Target: Probable GTP-binding protein EngB, from Ignavibacteria

Target sequence: MKIELFKTVFTLKDLPPPGKQELVLCGRSNVGKSSFINSLFRVKGLAKVSATPGKTRSLNFYSLEGKDYIVDLPGYGYAKASAEERASWNKLILGYLGAGRDIRAVIMIVDSRLEPQKSDLELFDFFSERGYSSILILNKSDKLNQKSRAGAVKNFASAFPVFKQNESMFFYSSVNGEGRDSVLKAIKIILK

Starting minibinder sequence: MTEEEIEAQGRNAYERLKRYAERVRGNAQQHRFYEQLAISALRDPDIARALDDEDLDFFEASV

A model of the two together, with the target as the first chain:
């Protein structure tokens, strides 16, 4: 599947017109969203860590096959964020969601080495309450041994009982390629 | 913003968002989005803080 950066959106007036199918990509800061995008589509340096201080909020629209969008949301989960910073994040995200977009699924990326985080549960609930379906990516799976892998399955299945392993919850590694073919297959089914 | 100002902004957002939900009731996803957002404006100070008249004007143009 061919992917390219179409547009970086800093204000809602610059949103591309609705009409294409869209997948929303979200996760905590430092969860590996950039490496996930780059490894999933086997591109180098397409998704980059921002050189701008962490106060800049934007949506990155990636064009998939010239037909669909992957919309990369800014990272979240920083407890130190001011009320103004949280409001700025909320304004951008709520405006995007309210703009009549054809959002087919939310791809949530978590660090498989950590127990489920409160901020991940809150974001999942936010989307679920508003009627969006999600898939869960257990990222950095190359860092798990057999014991911690079994623990991760148990912990994340308990925290997110809606997800079923190999249907809507996938181990993933940009280092060793785990999960890539399964996630691409899931994406193709969602975007049919 | 003071707590009182946030609450007043949330009440204004609730009233406007309920009208937007009605405008899009033929689209189940958008209807659910605006109904839930209206409830959130009354119950979540972080959401209420994010919904000034400029933000609500954007939604109005989108519905």
């Amino acid at each position: 599947m061919k992917i390219e950066l179409f547009k970086t959106v800093f204000t809602l007036k610059d949103l591309p017109p609705p009409g294409k199918q869209e997948l929303v990509l979200c996760g905590r800061s430092n969860v590996g969203k950039s490496s996930f995008i780059n490894s999933l589509f086997r591109v180098k340096g397409l998704a980059k860590v921002s050189a701008t201080p962490g106060k800049t909020r934007s949506l990155n629209f990636y064009s998939l096959e010239g037909k669909d969008y992957i919309v990369d949301l800014p990272g979240y989960g920083y407890a130190k964020a001011s009320a103004e910073e949280r409001a700025s994040w909320n304004k951008l995200i709520l405006g995007y969601l309210g703009a009549g977009r054809d959002i087919r699924a939310v791809i949530m990326i978590v660090d498989s080495r950590l127990e489920p985080q409160k901020s991940d549960l809150e974001l999942f609930d936010f989307f679920s309450e508003r009627g969006y379906s999600s898939i869960l990516i257990l990222n950095k799976s190359d860092k798990l041994n057999q014991k911690s892998r079994a623990g991760a399955v148990k912990n994340f299945a308990s925290a997110f009982p809606v997800f079923k392993q190999n249907e809507s919850m996938f181990f993933y590694s940009s280092v060793n390629g785990e999960g890539r073919d399964s996630v691409l297959k899931a994406i193709k089914i969602i975007l049919k | 913003m003071t707590e009182e100002e946030i609450e007043a902004q949330g009440r204004n957002a609730y009233e406007r968002l309920k009208r937007y939900a009605e405008r899009v009731r033929g689209n189940a996803q958008q209807h659910r989005f605006y109904e839930q957002l209206a409830i959130s404006a009354l119950r979540d100070p972080d959401i209420a803080r994010a919904l000034d008249d400029e933000d609500l004007d954007f939604f109005e143009a989108s519905v």

All structures and changes in binding described here were computed, and none was measured.

## Design 1: I47→V

The mutation I47→V, in helix 3 of the starting binder, was predicted to be highly damaging. I47 had rested against the target's L94, whereas the valine variant could not be placed on the target with confidence. Valine is only one carbon smaller, so a close hydrophobic fit may matter here, although the uncertain structure left that unconfirmed.

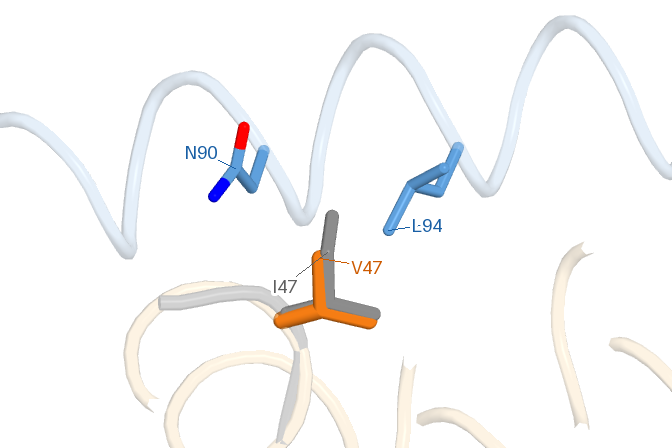
I47→V near target residues N90 and L94, with the old side chain in gray, the new one in orange and the target's residues in blue. Dashes in these pictures mark polar contacts in a single prediction; the discussion ignores those that don't recur across predictions.

## Design 2: R32→E

With R32→E in helix 2, predicted affinity decreased sharply. The parent's arginine lay against the target's R130 and G131 and hydrogen-bonded to the backbone of E129, while glutamate only grazed E129. The shorter, negative side chain probably gave up useful contact, and it cannot donate a hydrogen bond to a backbone carbonyl.

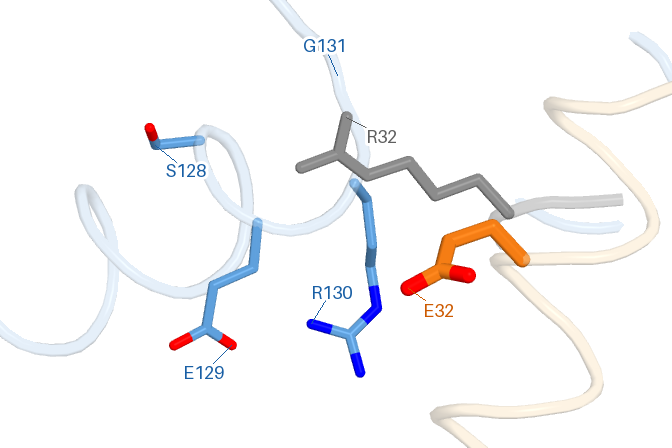
R32→E with target residues S128, E129, R130 and G131.

## Design 3: Y34→M

Y34→M, also in helix 2, was expected to give a much weaker binder. Tyrosine had covered the target's G98 and hydrogen-bonded to its backbone, and methionine kept only the packing. The binder's Q29 and Q30 gained hydrogen bonds to the backbone of I103 and G98, respectively, while its D46 stopped packing against R86. Glycine leaves the target's backbone exposed, and a flexible chain may cover that surface less well than a flat ring.

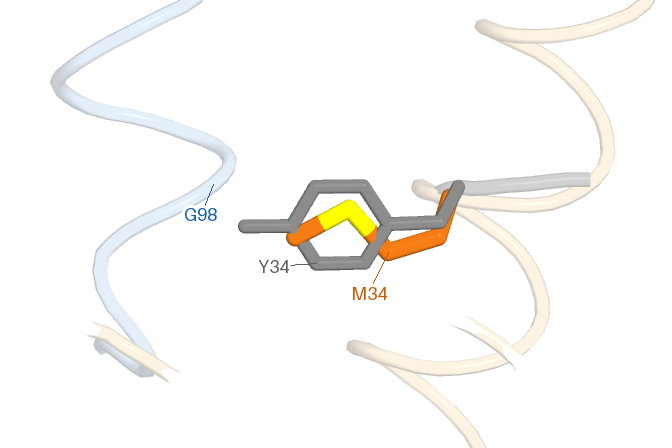
Y34→M beside the target's G98.

## Design 4: Y34→F

The mutation Y34→F was predicted to be advantageous, and this design became the parent. Phenylalanine stayed against the target's G98 without tyrosine's hydrogen bond. The binder's Q29 gained a hydrogen bond to the backbone of I103, and Q30 bonded to the backbone of L97 and settled against G98, while D46 lost its packing with R86. Methionine had brought similar shifts with the opposite outcome, which suggested that the ring mattered and the hydroxyl was dispensable.

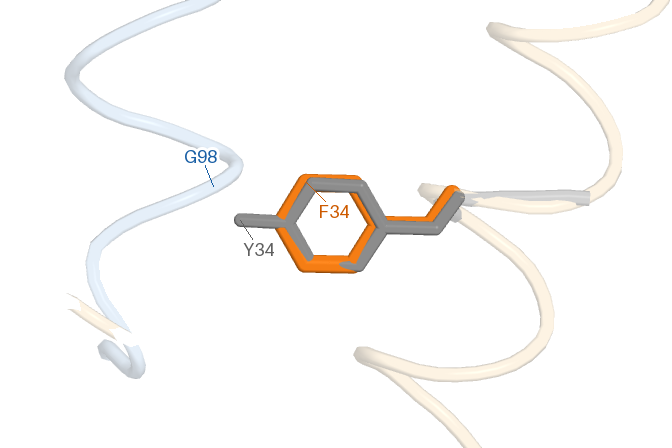
Y34→F beside the target's G98.

## Design 5: F58→L

Computed binding went down steeply with F58→L in helix 4. The parent's ring sat against the target's L12, G95 and A99, but the leucine variant yielded no reliable model of the complex. Leucine is also hydrophobic, so the size or shape of phenylalanine may have been needed to span this patch.

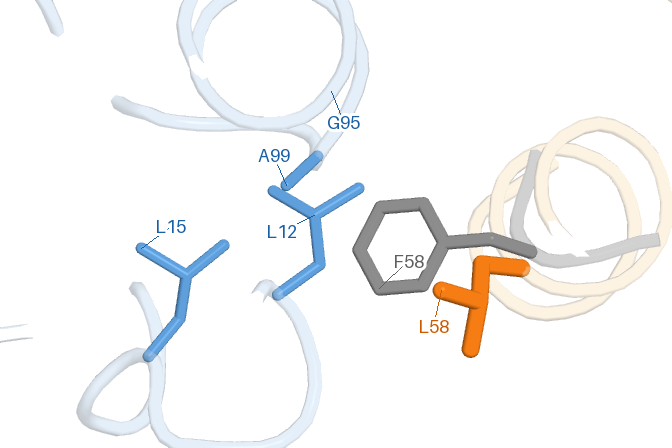
F58→L with target residues L12, L15, G95 and A99.

## Design 6: F34→H

F34→H in helix 2 was predicted to be severely damaging. Histidine made only faint contact with the target's G98, which phenylalanine had covered, and the binder's Q29 lost its hydrogen bond to the backbone of I103. Taken with the earlier variants, this suggested a preference for a largely nonpolar, six-membered ring over a smaller polar ring or a flexible chain.

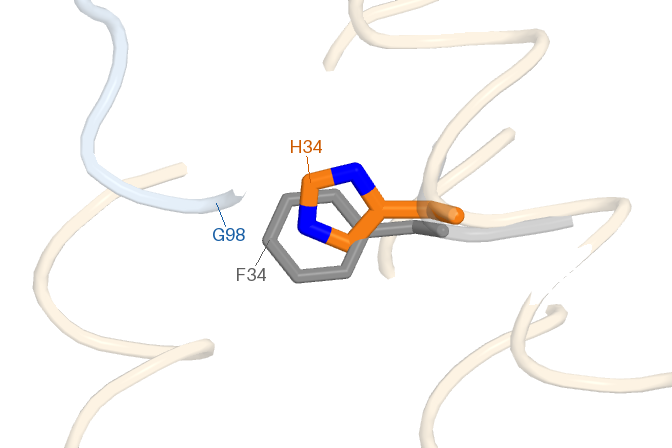
F34→H beside the target's G98.

## Design 7: E35→S

Predicted affinity decreased with E35→S in helix 2. Neither side chain touched the target consistently, so direct contacts did not explain the result. Nearby, the binder's Q29 switched its backbone hydrogen bond from I103 to R130, and Q30 lost its bond to L97 and its packing against G98. Serine favors helices less than glutamate does and may have unsettled this part of the binder.

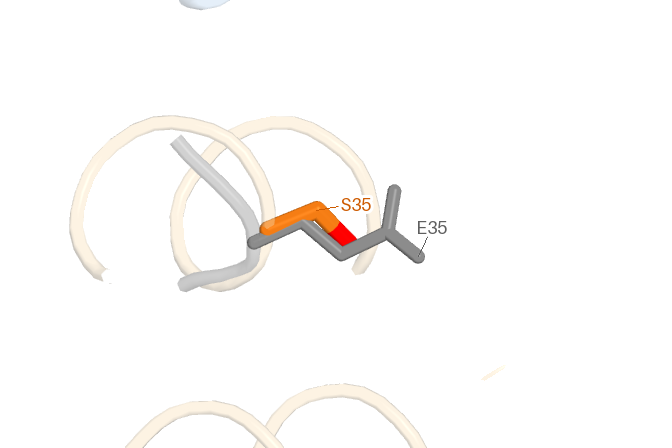
E35→S, with no target residue close enough to be drawn.

## Design 8: Q36→R

The design carrying Q36→R in helix 2 was expected to be a far weaker binder. Arginine kept glutamine's contact with the target's R130 and added a salt bridge to E129. However, the binder's Q30 lost its packing against G98 and its hydrogen bonds to the backbone of L97 and G100. Fitting a longer, positive side chain beside R130 may have shifted the helix, at a cost the salt bridge did not repay.

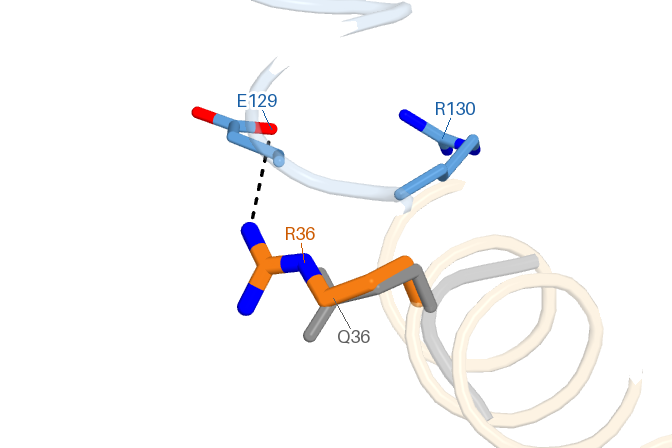
Q36→R with target residues E129 and R130.

## Design 9: R32→I

R32→I in helix 2 lowered computed binding. In this parent, arginine lay along the target's R130 and G131, though its earlier hydrogen bond to E129 was no longer seen. Isoleucine kept only the R130 contact. As with glutamate, the shorter side chain seemed unable to match arginine's reach.

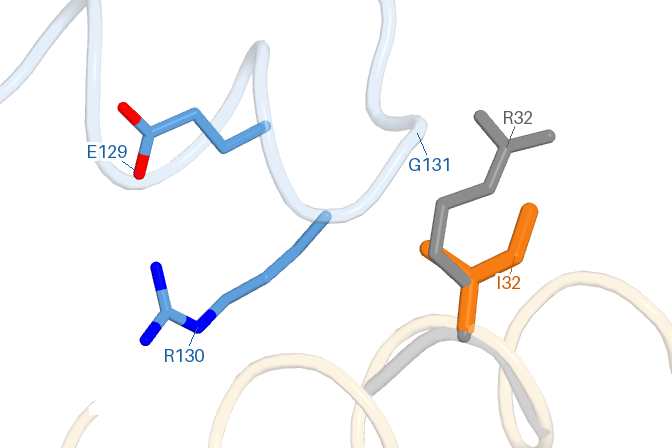
R32→I with target residues E129, R130 and G131.

## Design 10: R32→W

At the same position, R32→W was predicted to be strongly damaging. Arginine's contacts with the target's R130 and G131 gave way to a binding arrangement too uncertain to interpret. With acidic, branched and bulky aromatic replacements all ranking lower, the site appeared to suit a long, flexible, positive side chain.

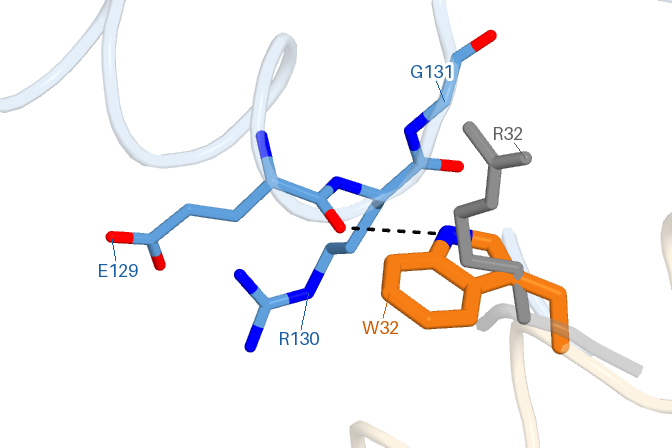
R32→W with target residues E129, R130 and G131.

## Design 11: S40→E

S40→E in helix 2 brought a large decrease in predicted affinity. Serine had hydrogen-bonded to the target's R130. Glutamate formed a salt bridge with that arginine but also came close to the negative E129. The binder's Q29 lost its bond to I103, and Q30 lost its bond to L97 and its contact with G98. Charge repulsion and added bulk may together have outweighed the new ion pair.

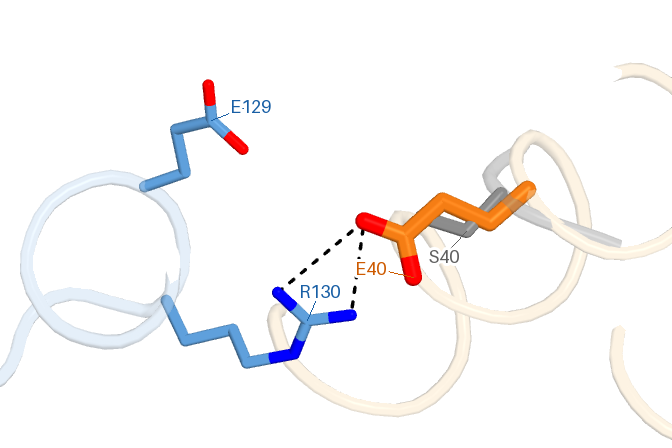
S40→E with target residues E129 and R130.

## Design 12: D52→Y

Computed binding fell substantially with D52→Y, in the loop between helices 3 and 4. Aspartate had formed a salt bridge with the target's K91, which tyrosine scarcely reached. Contact with the target's N90 also passed from the binder's A50 to I47. Losing the charge pair was a likely cause, though the large ring may also have altered the loop.

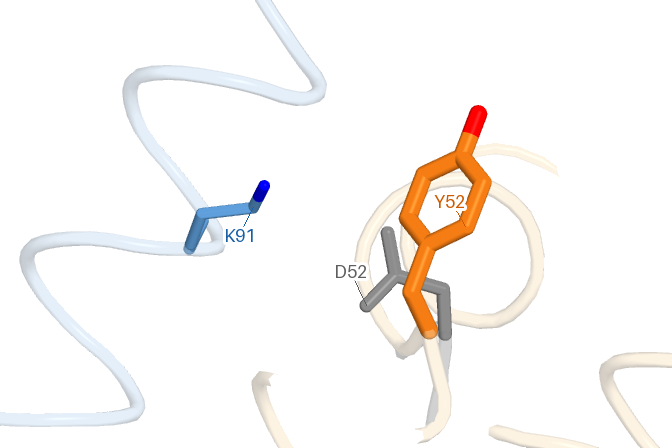
D52→Y beside the target's K91.

## Design 13: S40→V

S40→V in helix 2 was expected to make a much weaker binder. Valine could not reproduce serine's hydrogen bond to the target's R130 and hardly met that residue. Together with the glutamate result, this pointed to a need for a small, neutral hydrogen-bonding group.

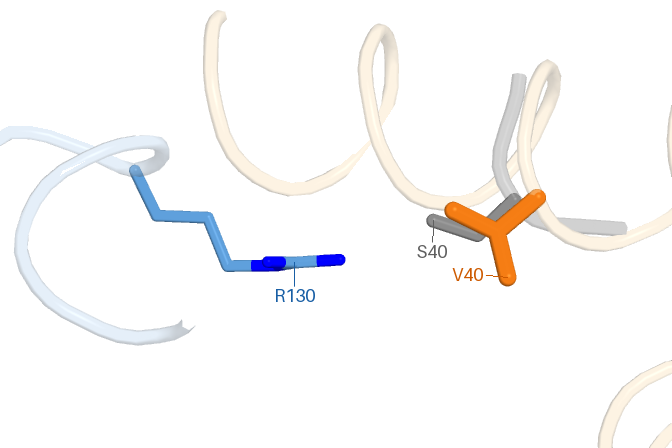
S40→V beside the target's R130.

## Design 14: D55→L

With D55→L in helix 4, predicted affinity increased, and the design was carried forward as the parent. Aspartate had touched the target's K91 and formed a salt bridge with it. Leucine gave up that bridge but kept the contact, and also reached L12 and L94. The binder's E54 gained packing and a salt bridge with K91, D52 drew against the same lysine, and R49 no longer sat close to the like-charged R86. The likely benefit was wider hydrophobic coverage, with neighboring acids still satisfying K91.

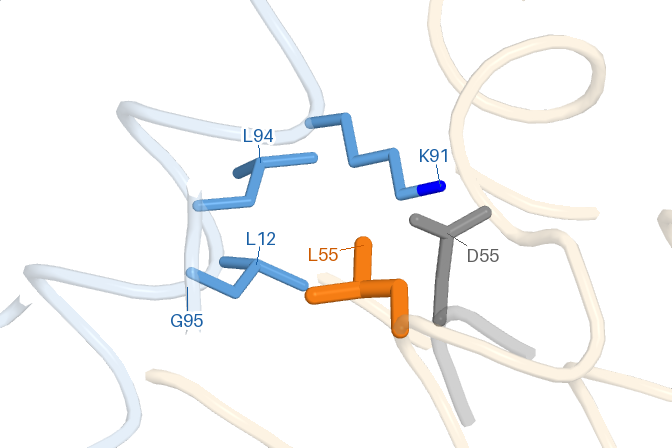
D55→L with target residues L12, K91, L94 and G95.

## Design 15: Q30→A

The mutation Q30→A in helix 2 was predicted to be tolerated, with binding about unchanged, and the parent was retained. Glutamine had hydrogen-bonded to the backbone of the target's L97 and G100 and lain against G98 and G100, whereas alanine made no lasting contact. The binder's Q29 gained hydrogen bonds to Y132 and the backbone of R130, which may have compensated. Alternatively, Q30 contributed little, in which case its lost contacts would not explain the earlier decreases.

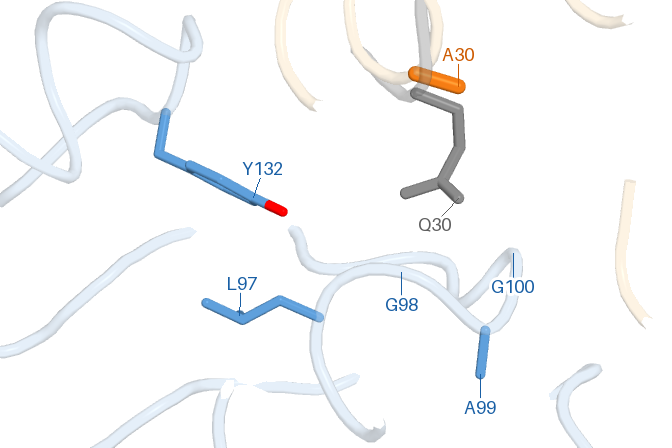
Q30→A with target residues L97, G98, A99, G100 and Y132.

## The final design and the target's preferences

The best binder was design 14, carrying Y34→F/D55→L. It was expected to bind much more strongly than the starting design, and its interface was modelled with confidence.

Final sequence: MTEEEIEAQGRNAYERLKRYAERVRGNAQQHRFFEQLAISALRDPDIARALDDELLDFFEASV

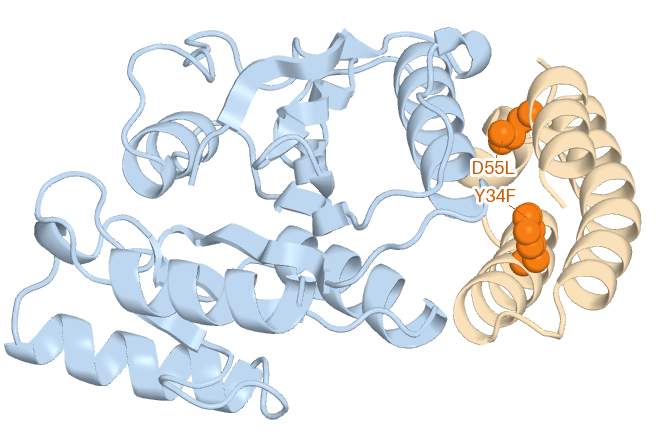
The whole final complex, with the target in pale blue, the binder in pale orange and the side chains changed by Y34→F/D55→L as orange spheres.

The predictions favored close hydrophobic coverage of the target helix bearing L94, G95 and G98, together with nearby L12. On the binder, this meant phenylalanine at 34 and 58, isoleucine at 47 and leucine at 55. F33, L37 and F59 also covered this surface but were never varied.

Around that core, the predictions favored an acid at binder position 52 for the target's K91, a long arginine at 32 across R130 and G131, and neutral polar residues beside R130, namely glutamine at 36 and serine at 40. Position 30 accepted alanine, while glutamate was preferred to serine at 35 despite making no steady contact. The changes to avoid were shrinking the hydrophobic side chains, placing a flexible chain or small polar ring over G98, and adding charge at 36 or 40, where predicted affinity fell even though a salt bridge formed.